# Shaping an antibody Fv against Lachnellula cysteine dioxygenase

A tyrosine on one strand of Lachnellula cysteine dioxygenase marks this site, offering an aromatic ring and a hydroxyl amid largely nonpolar neighbours. Both chains of an antibody Fv meet there. All structures and outcomes here are computed, and none is confirmed by experiment.

Target sequence: MKSYTSDPAHWSRFAHIDPSKQYTRNLVYSVPGVFNLLLLVWNPGKESPVHDHADAHCLMKIMKGSLVESRFAIPSRPGEQGPLLQTARKEFGSDQVTYMADVLGLHAISNPHPTEHAMSLHLYTPPNAALRGCNVYDMRNGEVRHVRQDMYDSVGGRVGM

Starting design: VH: QVQLQQPGAELVKPGASVKLSCKASGYTSFVSTMNWVKQRPGQGLEWIGNILVTFGGANYNEKFKRKATLTVDTSSSTAYMQLSSLTSDDSAVYYCVRWVYLEPFKSYWGQGTLVTVSA VL: DIVMTQAAPSVSVTPGESVSISCRSSKSVLSEFGFSELYWFLQRPGQSPQLLIYRVSNRASGVPDRFSGSGSGTAFTLRISRVEAEDVGVYYCLQASVLPWTFGAGTKLELK

The two are predicted to dock like this:
Amino acid sequence: MKSYTSDPAHWSRFAHIDPSKQYTRNLVYSVPGVFNLLLLVWNPGKESPVHDHADAHCLMKIMKGSLVESRFAIPSRPGEQGPLLQTARKEFGSDQVTYMADVLGLHAISNPHPTEHAMSLHLYTPPNAALRGCNVYDMRNGEVRHVRQDMYDSVGGRVGM
Amino acid sequence: QVQLQQPGAELVKPGASVKLSCKASGYTSFVSTMNWVKQRPGQGLEWIGNILVTFGGANYNEKFKRKATLTVDTSSSTAYMQLSSLTSDDSAVYYCVRWVYLEPFKSYWGQGTLVTVSA
Amino acid sequence: DIVMTQAAPSVSVTPGESVSISCRSSKSVLSEFGFSELYWFLQRPGQSPQLLIYRVSNRASGVPDRFSGSGSGTAFTLRISRVEAEDVGVYYCLQASVLPWTFGAGTKLELK
Repeated sequence: MKSYTSDPAHWSRFAHIDPSKQYTRNLVYSVPGVFNLLLLVWNPGKESPVHDHADAHCLMKIMKGSLVESRFAIPSRPGEQGPLLQTARKEFGSDQVTYMADVLGLHAISNPHPTEHAMSLHLYTPPNAALRGCNVYDMRNGEVRHVRQDMYDSVGGRVGM
Repeated sequence: QVQLQQPGAELVKPGASVKLSCKASGYTSFVSTMNWVKQRPGQGLEWIGNILVTFGGANYNEKFKRKATLTVDTSSSTAYMQLSSLTSDDSAVYYCVRWVYLEPFKSYWGQGTLVTVSA
Repeated sequence: DIVMTQAAPSVSVTPGESVSISCRSSKSVLSEFGFSELYWFLQRPGQSPQLLIYRVSNRASGVPDRFSGSGSGTAFTLRISRVEAEDVGVYYCLQASVLPWTFGAGTKLELK
């Protein structure tokens, strides 16, 4: 079903490209305490780390191009070491949607296209990662580090916020 | 384009509970909330809380967090508010209000349900 | 909680003339987007509220251009020019920047 969010013309003003990064995080709209809406622009061949969602729900919709989601189990034993267990891998094309939350595990997103950008729209609720950050995982050994998620490449279409 | 249908009235006894419905018709929206607003007779408006229609995540005004429970049934496009342990202070009109946040902002109001708590 | 104050509980205006309705917040309602999350609603007698103005100054769809909103910081104004009989009702401001969202107490517009 087409909706307001399916029309690329509605999103182009938020789509900031920065070739020095894996992807840009563009805050489209925020309702404090309720949700954050981000547009991510993925440079060709680039990827996110394997990460959790800080006890929040994440809905991801592909706006342009294709993205691959790889899912991983959260290490269930304290002190467990070794490679993360991949539990799924799926490619998503334009207008397809995927859902993630910590009860479902970890994921990483990649743009496998060698020359074209991809875009995805992300709804986070509640917006915990913006307040508390989230954890990223080393895929090879399962080591965890905490990262901030309160920095954006643009806010409401404006760079330098 | 969104229409919200609420029952017109509910008569309930003190101490009971009531579950108010709000059926949405029209378009579906990726980014919208269903809000609930209380208005006692001759008085102003009070925000009770909201629920994100896609996932059912609810936020409450602390004043109502022990009084109201918000849910959605996405298969029937119906939002619900349950009010518990009713007293005469709960006698009011209760509106459901759908907010659609992306340009242009839209606010759709139901006609309201009059809840009367009477012995 | 942010307190929204509408100092005038009512205003009277002669048809065809203009009126302003004030709303003040106890704290800033500015979002991280640089918008003030300030909204105006009209409740006509016997009706549900309807949106007039969103984010300080944007008219909702179908609202005549004789309605305008302005303000910044913590002080906001709804202006109604060429007042008509259909404008009679209670005007509420709302902040939606900080949970819980809070309404002003309302300002009733009456015709002289």

Numbering runs sequentially along each chain. Binder residues are marked VH or VL, and unmarked residues belong to the target. Each trial is compared with the working design, the best so far.

## Trial 1

Problem: VL F33 in CDR-L1 lies against L27, V28, Y29, S30 and G156, while VL L99 in CDR-L3 touches V34. Estimate whether VL F33->L + VL L99->S improves, impairs or maintains binding.

Solution: It likely maintains binding, and the working design stays. The leucine keeps L27 and Y29 and adds a backbone hydrogen bond to R158, while the serine makes no lasting contact. Gains and losses may cancel.

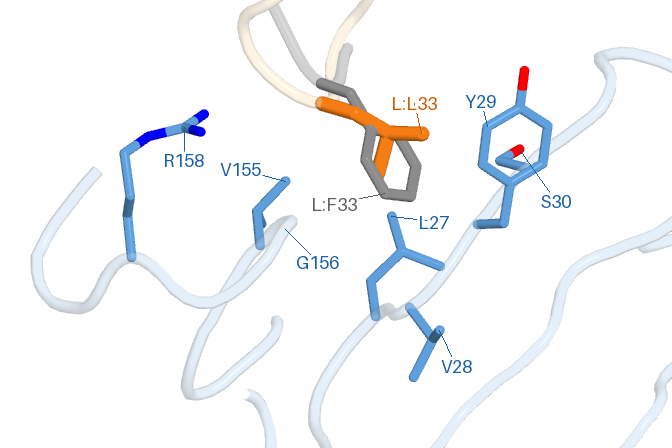
VL F33->L near L27, Y29 and R158, with the old side chain gray, the new one orange and target residues blue. These views use one predicted model apiece and draw its polar contacts as dashes; the text goes by what most predictions agree on, which may be fewer bonds.

## Trial 2

Problem: VL F33 spans L27 through S30 and reaches G156. Is VL F33->Y predicted to be better, worse or a tie?

Solution: A tie, so it is not kept. The tyrosine touches only L27 and S30, suggesting that the phenylalanine's broader contact is not essential.

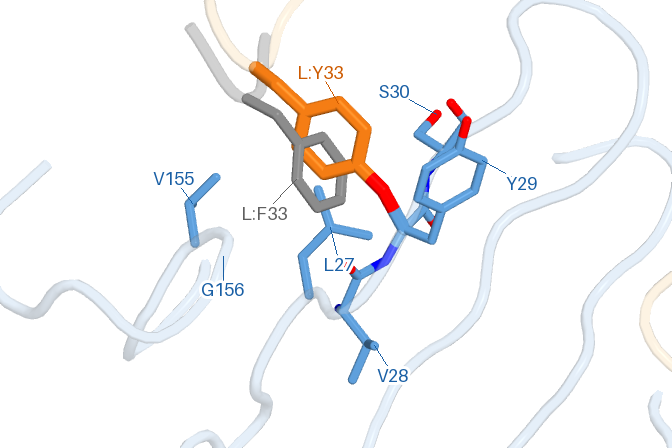
VL F33->Y beside L27, Y29 and S30.

## Trial 3

Problem: VH V31 in CDR-H1 rests on F35 and L37. VL R55 in CDR-L2 lies against Y29 and hydrogen-bonds to it. With VH V31->Y + VL R55->F, does the binder hold on any differently?

Solution: Yes, its predicted hold is far weaker, and no reliable pose emerges. Crowding by the tyrosine or loss of the arginine's hydrogen bond could be responsible.

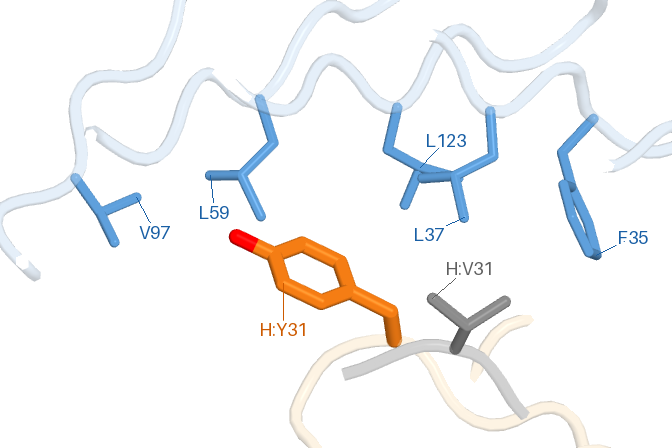
VH V31->Y near F35, L37 and L123, with the variant laid onto the earlier design's pose.

## Trial 4

Problem: VH F55 in CDR-H2 covers the strand residues L59, Y99, L123 and T125. Does VH F55->L weaken or strengthen the modelled association?

Solution: It strengthens it, and the variant becomes the working design. Leucine keeps the same partners, while VH Y27 gains Y4, VH F30 gains L37 and VH L52 gains L123. The smaller side chain probably lets neighbouring residues settle closer.

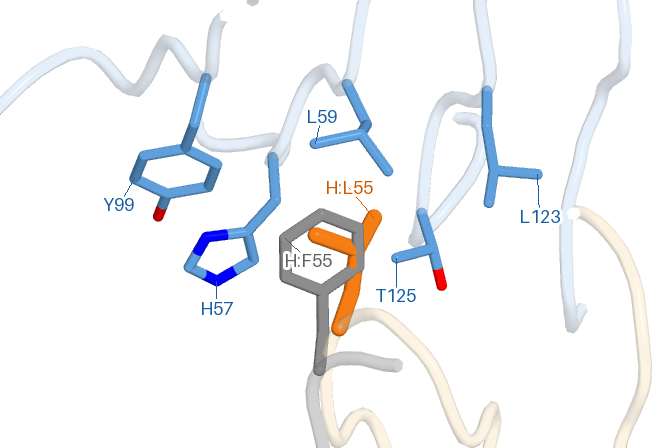
VH F55->L against L59, Y99, L123 and T125.

## Trial 5

Problem: VH V31 now touches F35, L37 and L123. What is VH V31->R likely to do to binding?

Solution: It likely impairs binding severely, leaving no dependable pose. This nonpolar patch seems ill suited to a long, charged side chain.

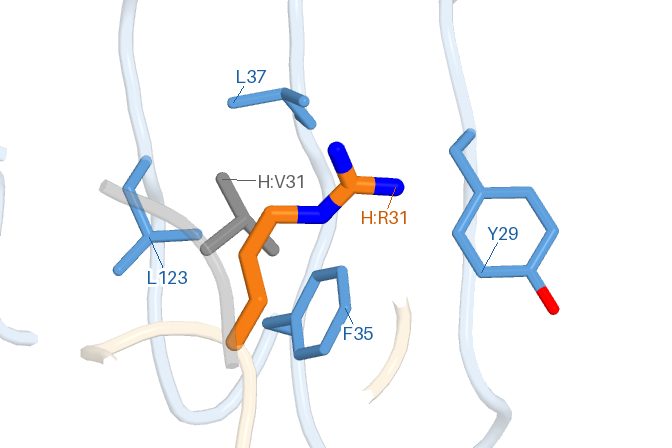
VH V31->R near F35, L37 and L123.

## Trial 6

Problem: VH Y27 in CDR-H1 leans on Y4, and VH V31 on F35, L37 and L123. Tag the prediction for VH Y27->F + VH V31->Y as better, worse or a tie.

Solution: Worse. The phenylalanine lets go of Y4. The new tyrosine keeps F35 and L37, but it, VH L52 and VH L55 all lose L123. Its bulk may push CDR-H2 away, though the other substitution could also contribute.

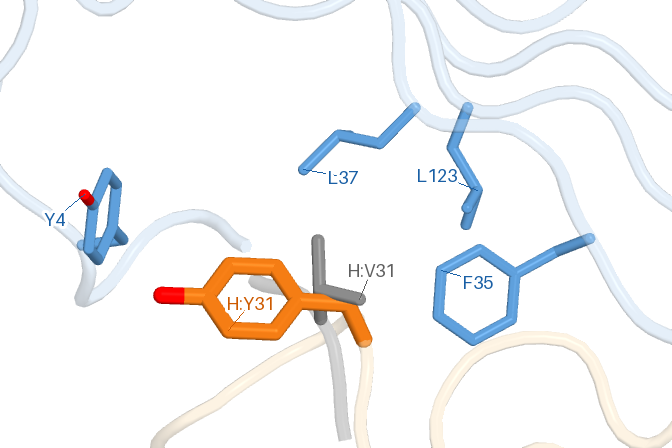
VH V31->Y among Y4, F35, L37 and L123.

## Trial 7

Problem: VH N59 in CDR-H2 only grazes G33 and V34. If we swap in VH N59->D, does the hold change?

Solution: Yes, it is predicted to loosen. Aspartate brushes P32, G33 and V34, and packing elsewhere on Y4, L37 and L59 is lost. A negative charge may be costly beside a turn with no positive side chain.

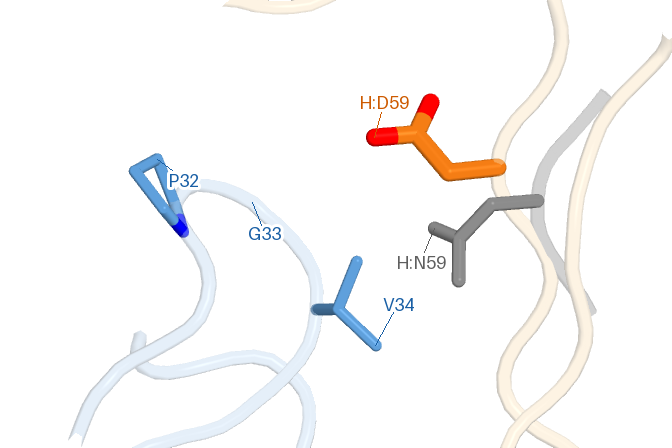
VH N59->D beside P32, G33 and V34.

## Trial 8

Problem: VL F33 contacts L27 through S30, V155 and G156, while VL S97 in CDR-L3 just brushes P32. Does VL F33->L + VL S97->M weaken or strengthen the association?

Solution: It strengthens the predicted association, and both substitutions join the working design. Leucine again touches L27 and Y29, with a backbone hydrogen bond to R158. Methionine packs against P32, plausibly adding nonpolar contact beyond serine's reach. Neither is tested alone, so the credit belongs to the pair.

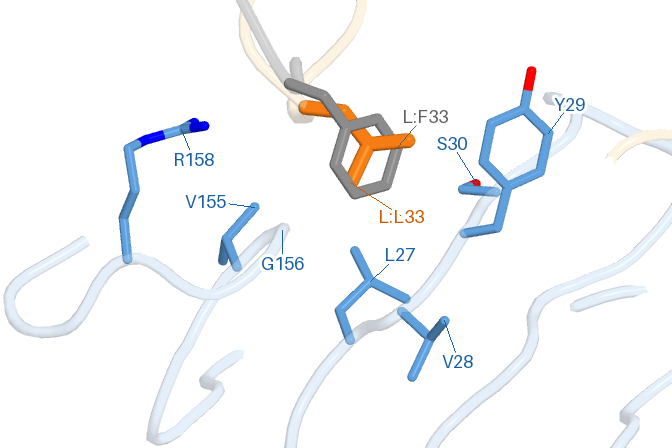
VL F33->L near L27, Y29 and R158.

## Trial 9

Problem: VL W101 in CDR-L3 sits against V31. Estimate how VL W101->R affects binding.

Solution: It likely impairs binding greatly. Arginine hardly reaches V31, and VH contacts with T5, L59 and L123 disappear. The tryptophan's broad ring may both cover V31 and help position VH.

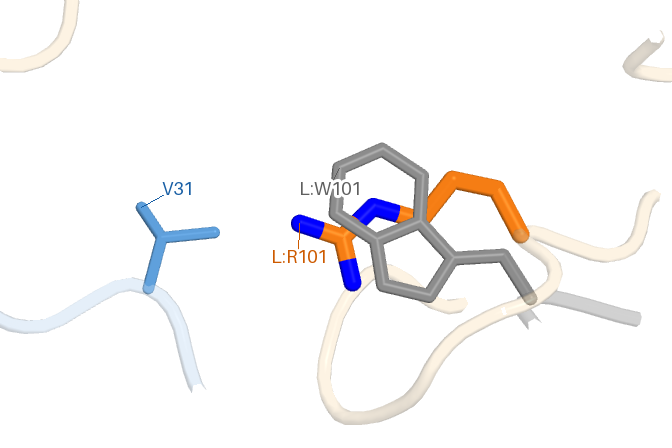
VL W101->R beside V31.

## Trial 10

Problem: VH S29 in CDR-H1 has no consistent target partner, and VL W101 covers V31. Is VH S29->N + VL W101->R better, worse or a tie?

Solution: Far worse, by prediction. Asparagine finds no partner either. Arginine hydrogen-bonds to the P32 backbone, but this apparently cannot replace the ring, whose removal is already costly alone.

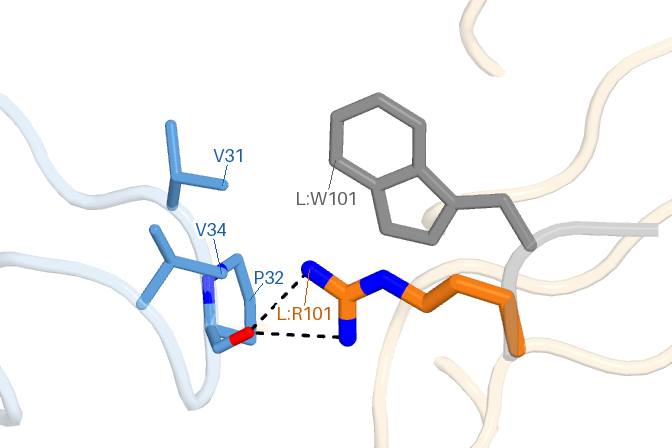
VL W101->R near V31, P32 and V34.

## Trial 11

Problem: VL R55 meets Y29 through both packing and a hydrogen bond. With VL R55->G, does the binder hold on differently?

Solution: Yes, it loses much of its modelled hold. Glycine offers Y29 nothing, and VH contacts with Y4, T5 and L37 also go. The arginine appears to anchor the wider interface.

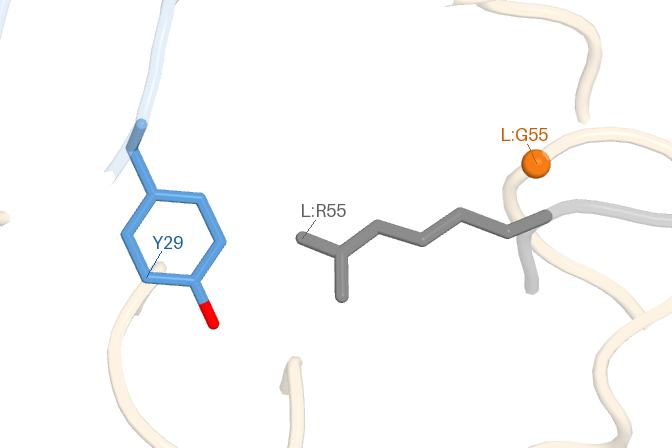
VL R55->G near Y29.

## Trial 12

Problem: VL E37 in CDR-L1, hydrogen-bonded to Y29 at the start, now only skims Y29 and S30. Does VL E37->P weaken or strengthen the association?

Solution: It is predicted to weaken it. Proline makes no stable contact, and VL R55 loses Y29. The glutamate may help orient that arginine, or proline may distort the loop.

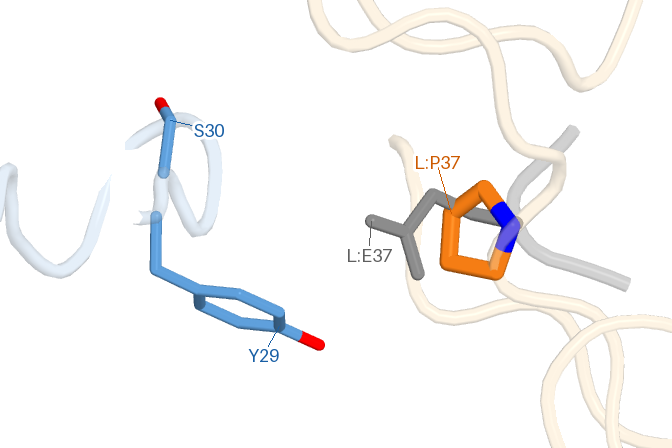
VL E37->P near Y29 and S30.

## Trial 13

Problem: VH V31 touches F35 and L37, and VL W101 touches V31 of the target. Estimate the effect of VH V31->I + VL W101->R.

Solution: It likely impairs binding. Isoleucine keeps F35 and L37, while arginine only grazes V31, P32 and V34. The drop is milder than with the arginine alone, which the contacts do not explain.

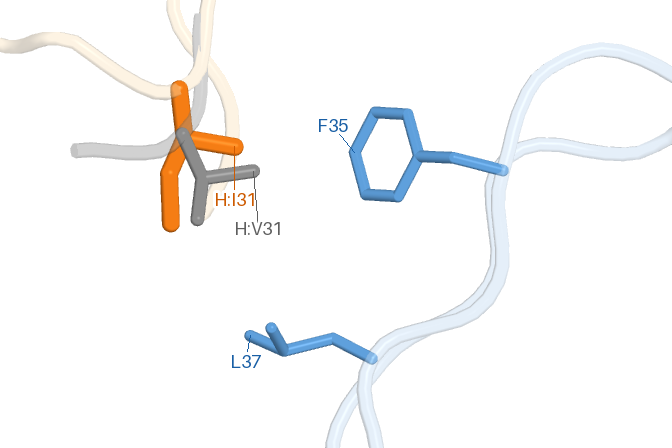
VH V31->I against F35 and L37.

## Trial 14

Problem: VH V31 rests on F35 and L37, and VL Y39 in CDR-L1 lightly touches Y29. Tag VH V31->L + VL Y39->N as better, worse or a tie.

Solution: Worse, as computed. Leucine keeps F35 but trades L37 for L123, asparagine loses touch with Y29, and VH F30 slips off T5 and L59. Either substitution could be responsible.

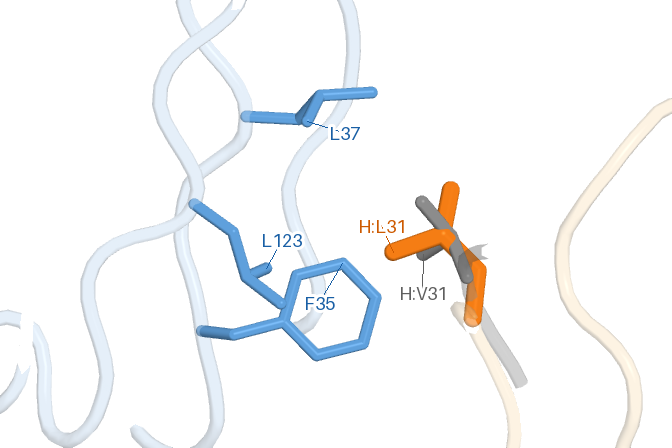
VH V31->L among F35, L37 and L123.

## What this target wants

The best design comes from trial 8 and carries VH F55->L + VL F33->L + VL S97->M. It is predicted to bind far better than the start, with moderate confidence in the modelled interface.

Final design: VH: QVQLQQPGAELVKPGASVKLSCKASGYTSFVSTMNWVKQRPGQGLEWIGNILVTLGGANYNEKFKRKATLTVDTSSSTAYMQLSSLTSDDSAVYYCVRWVYLEPFKSYWGQGTLVTVSA VL: DIVMTQAAPSVSVTPGESVSISCRSSKSVLSELGFSELYWFLQRPGQSPQLLIYRVSNRASGVPDRFSGSGSGTAFTLRISRVEAEDVGVYYCLQAMVLPWTFGAGTKLELK

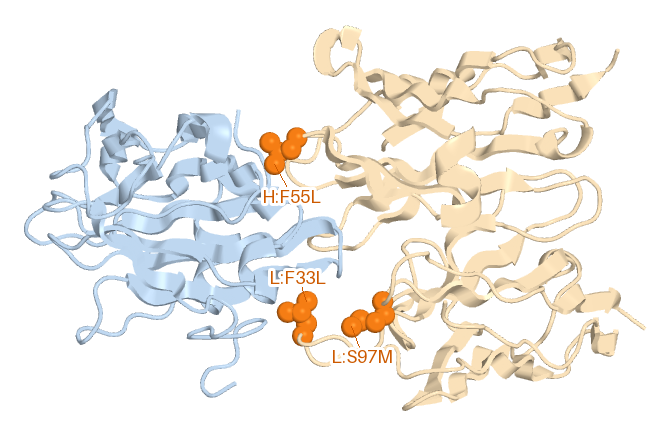
The whole final complex, with the target pale blue, the binder pale orange and side chains that differ from the start as orange spheres.

The predictions favor nonpolar cover for the target's strands: compact valine at VH 31 on F35 and L37, leucine over phenylalanine at VH 55, and tryptophan at VL 101 on V31. At Y29 they favor VL R55, which supplies both packing and a hydrogen bond. Leucine at VL 33 and methionine at VL 97 are favored together, meeting L27, Y29 and P32.

VH F30, VH L52, VH Y101 and VH L102 add packing, and VH E103 forms a salt bridge with R13, though no trial changes them.

The predictions argue against arginine at VH 31 or VL 101, aspartate at VH 59, glycine at VL 55 and proline at VL 37. Tyrosine at VH 31 also looks unpromising, though it appears only in pairs.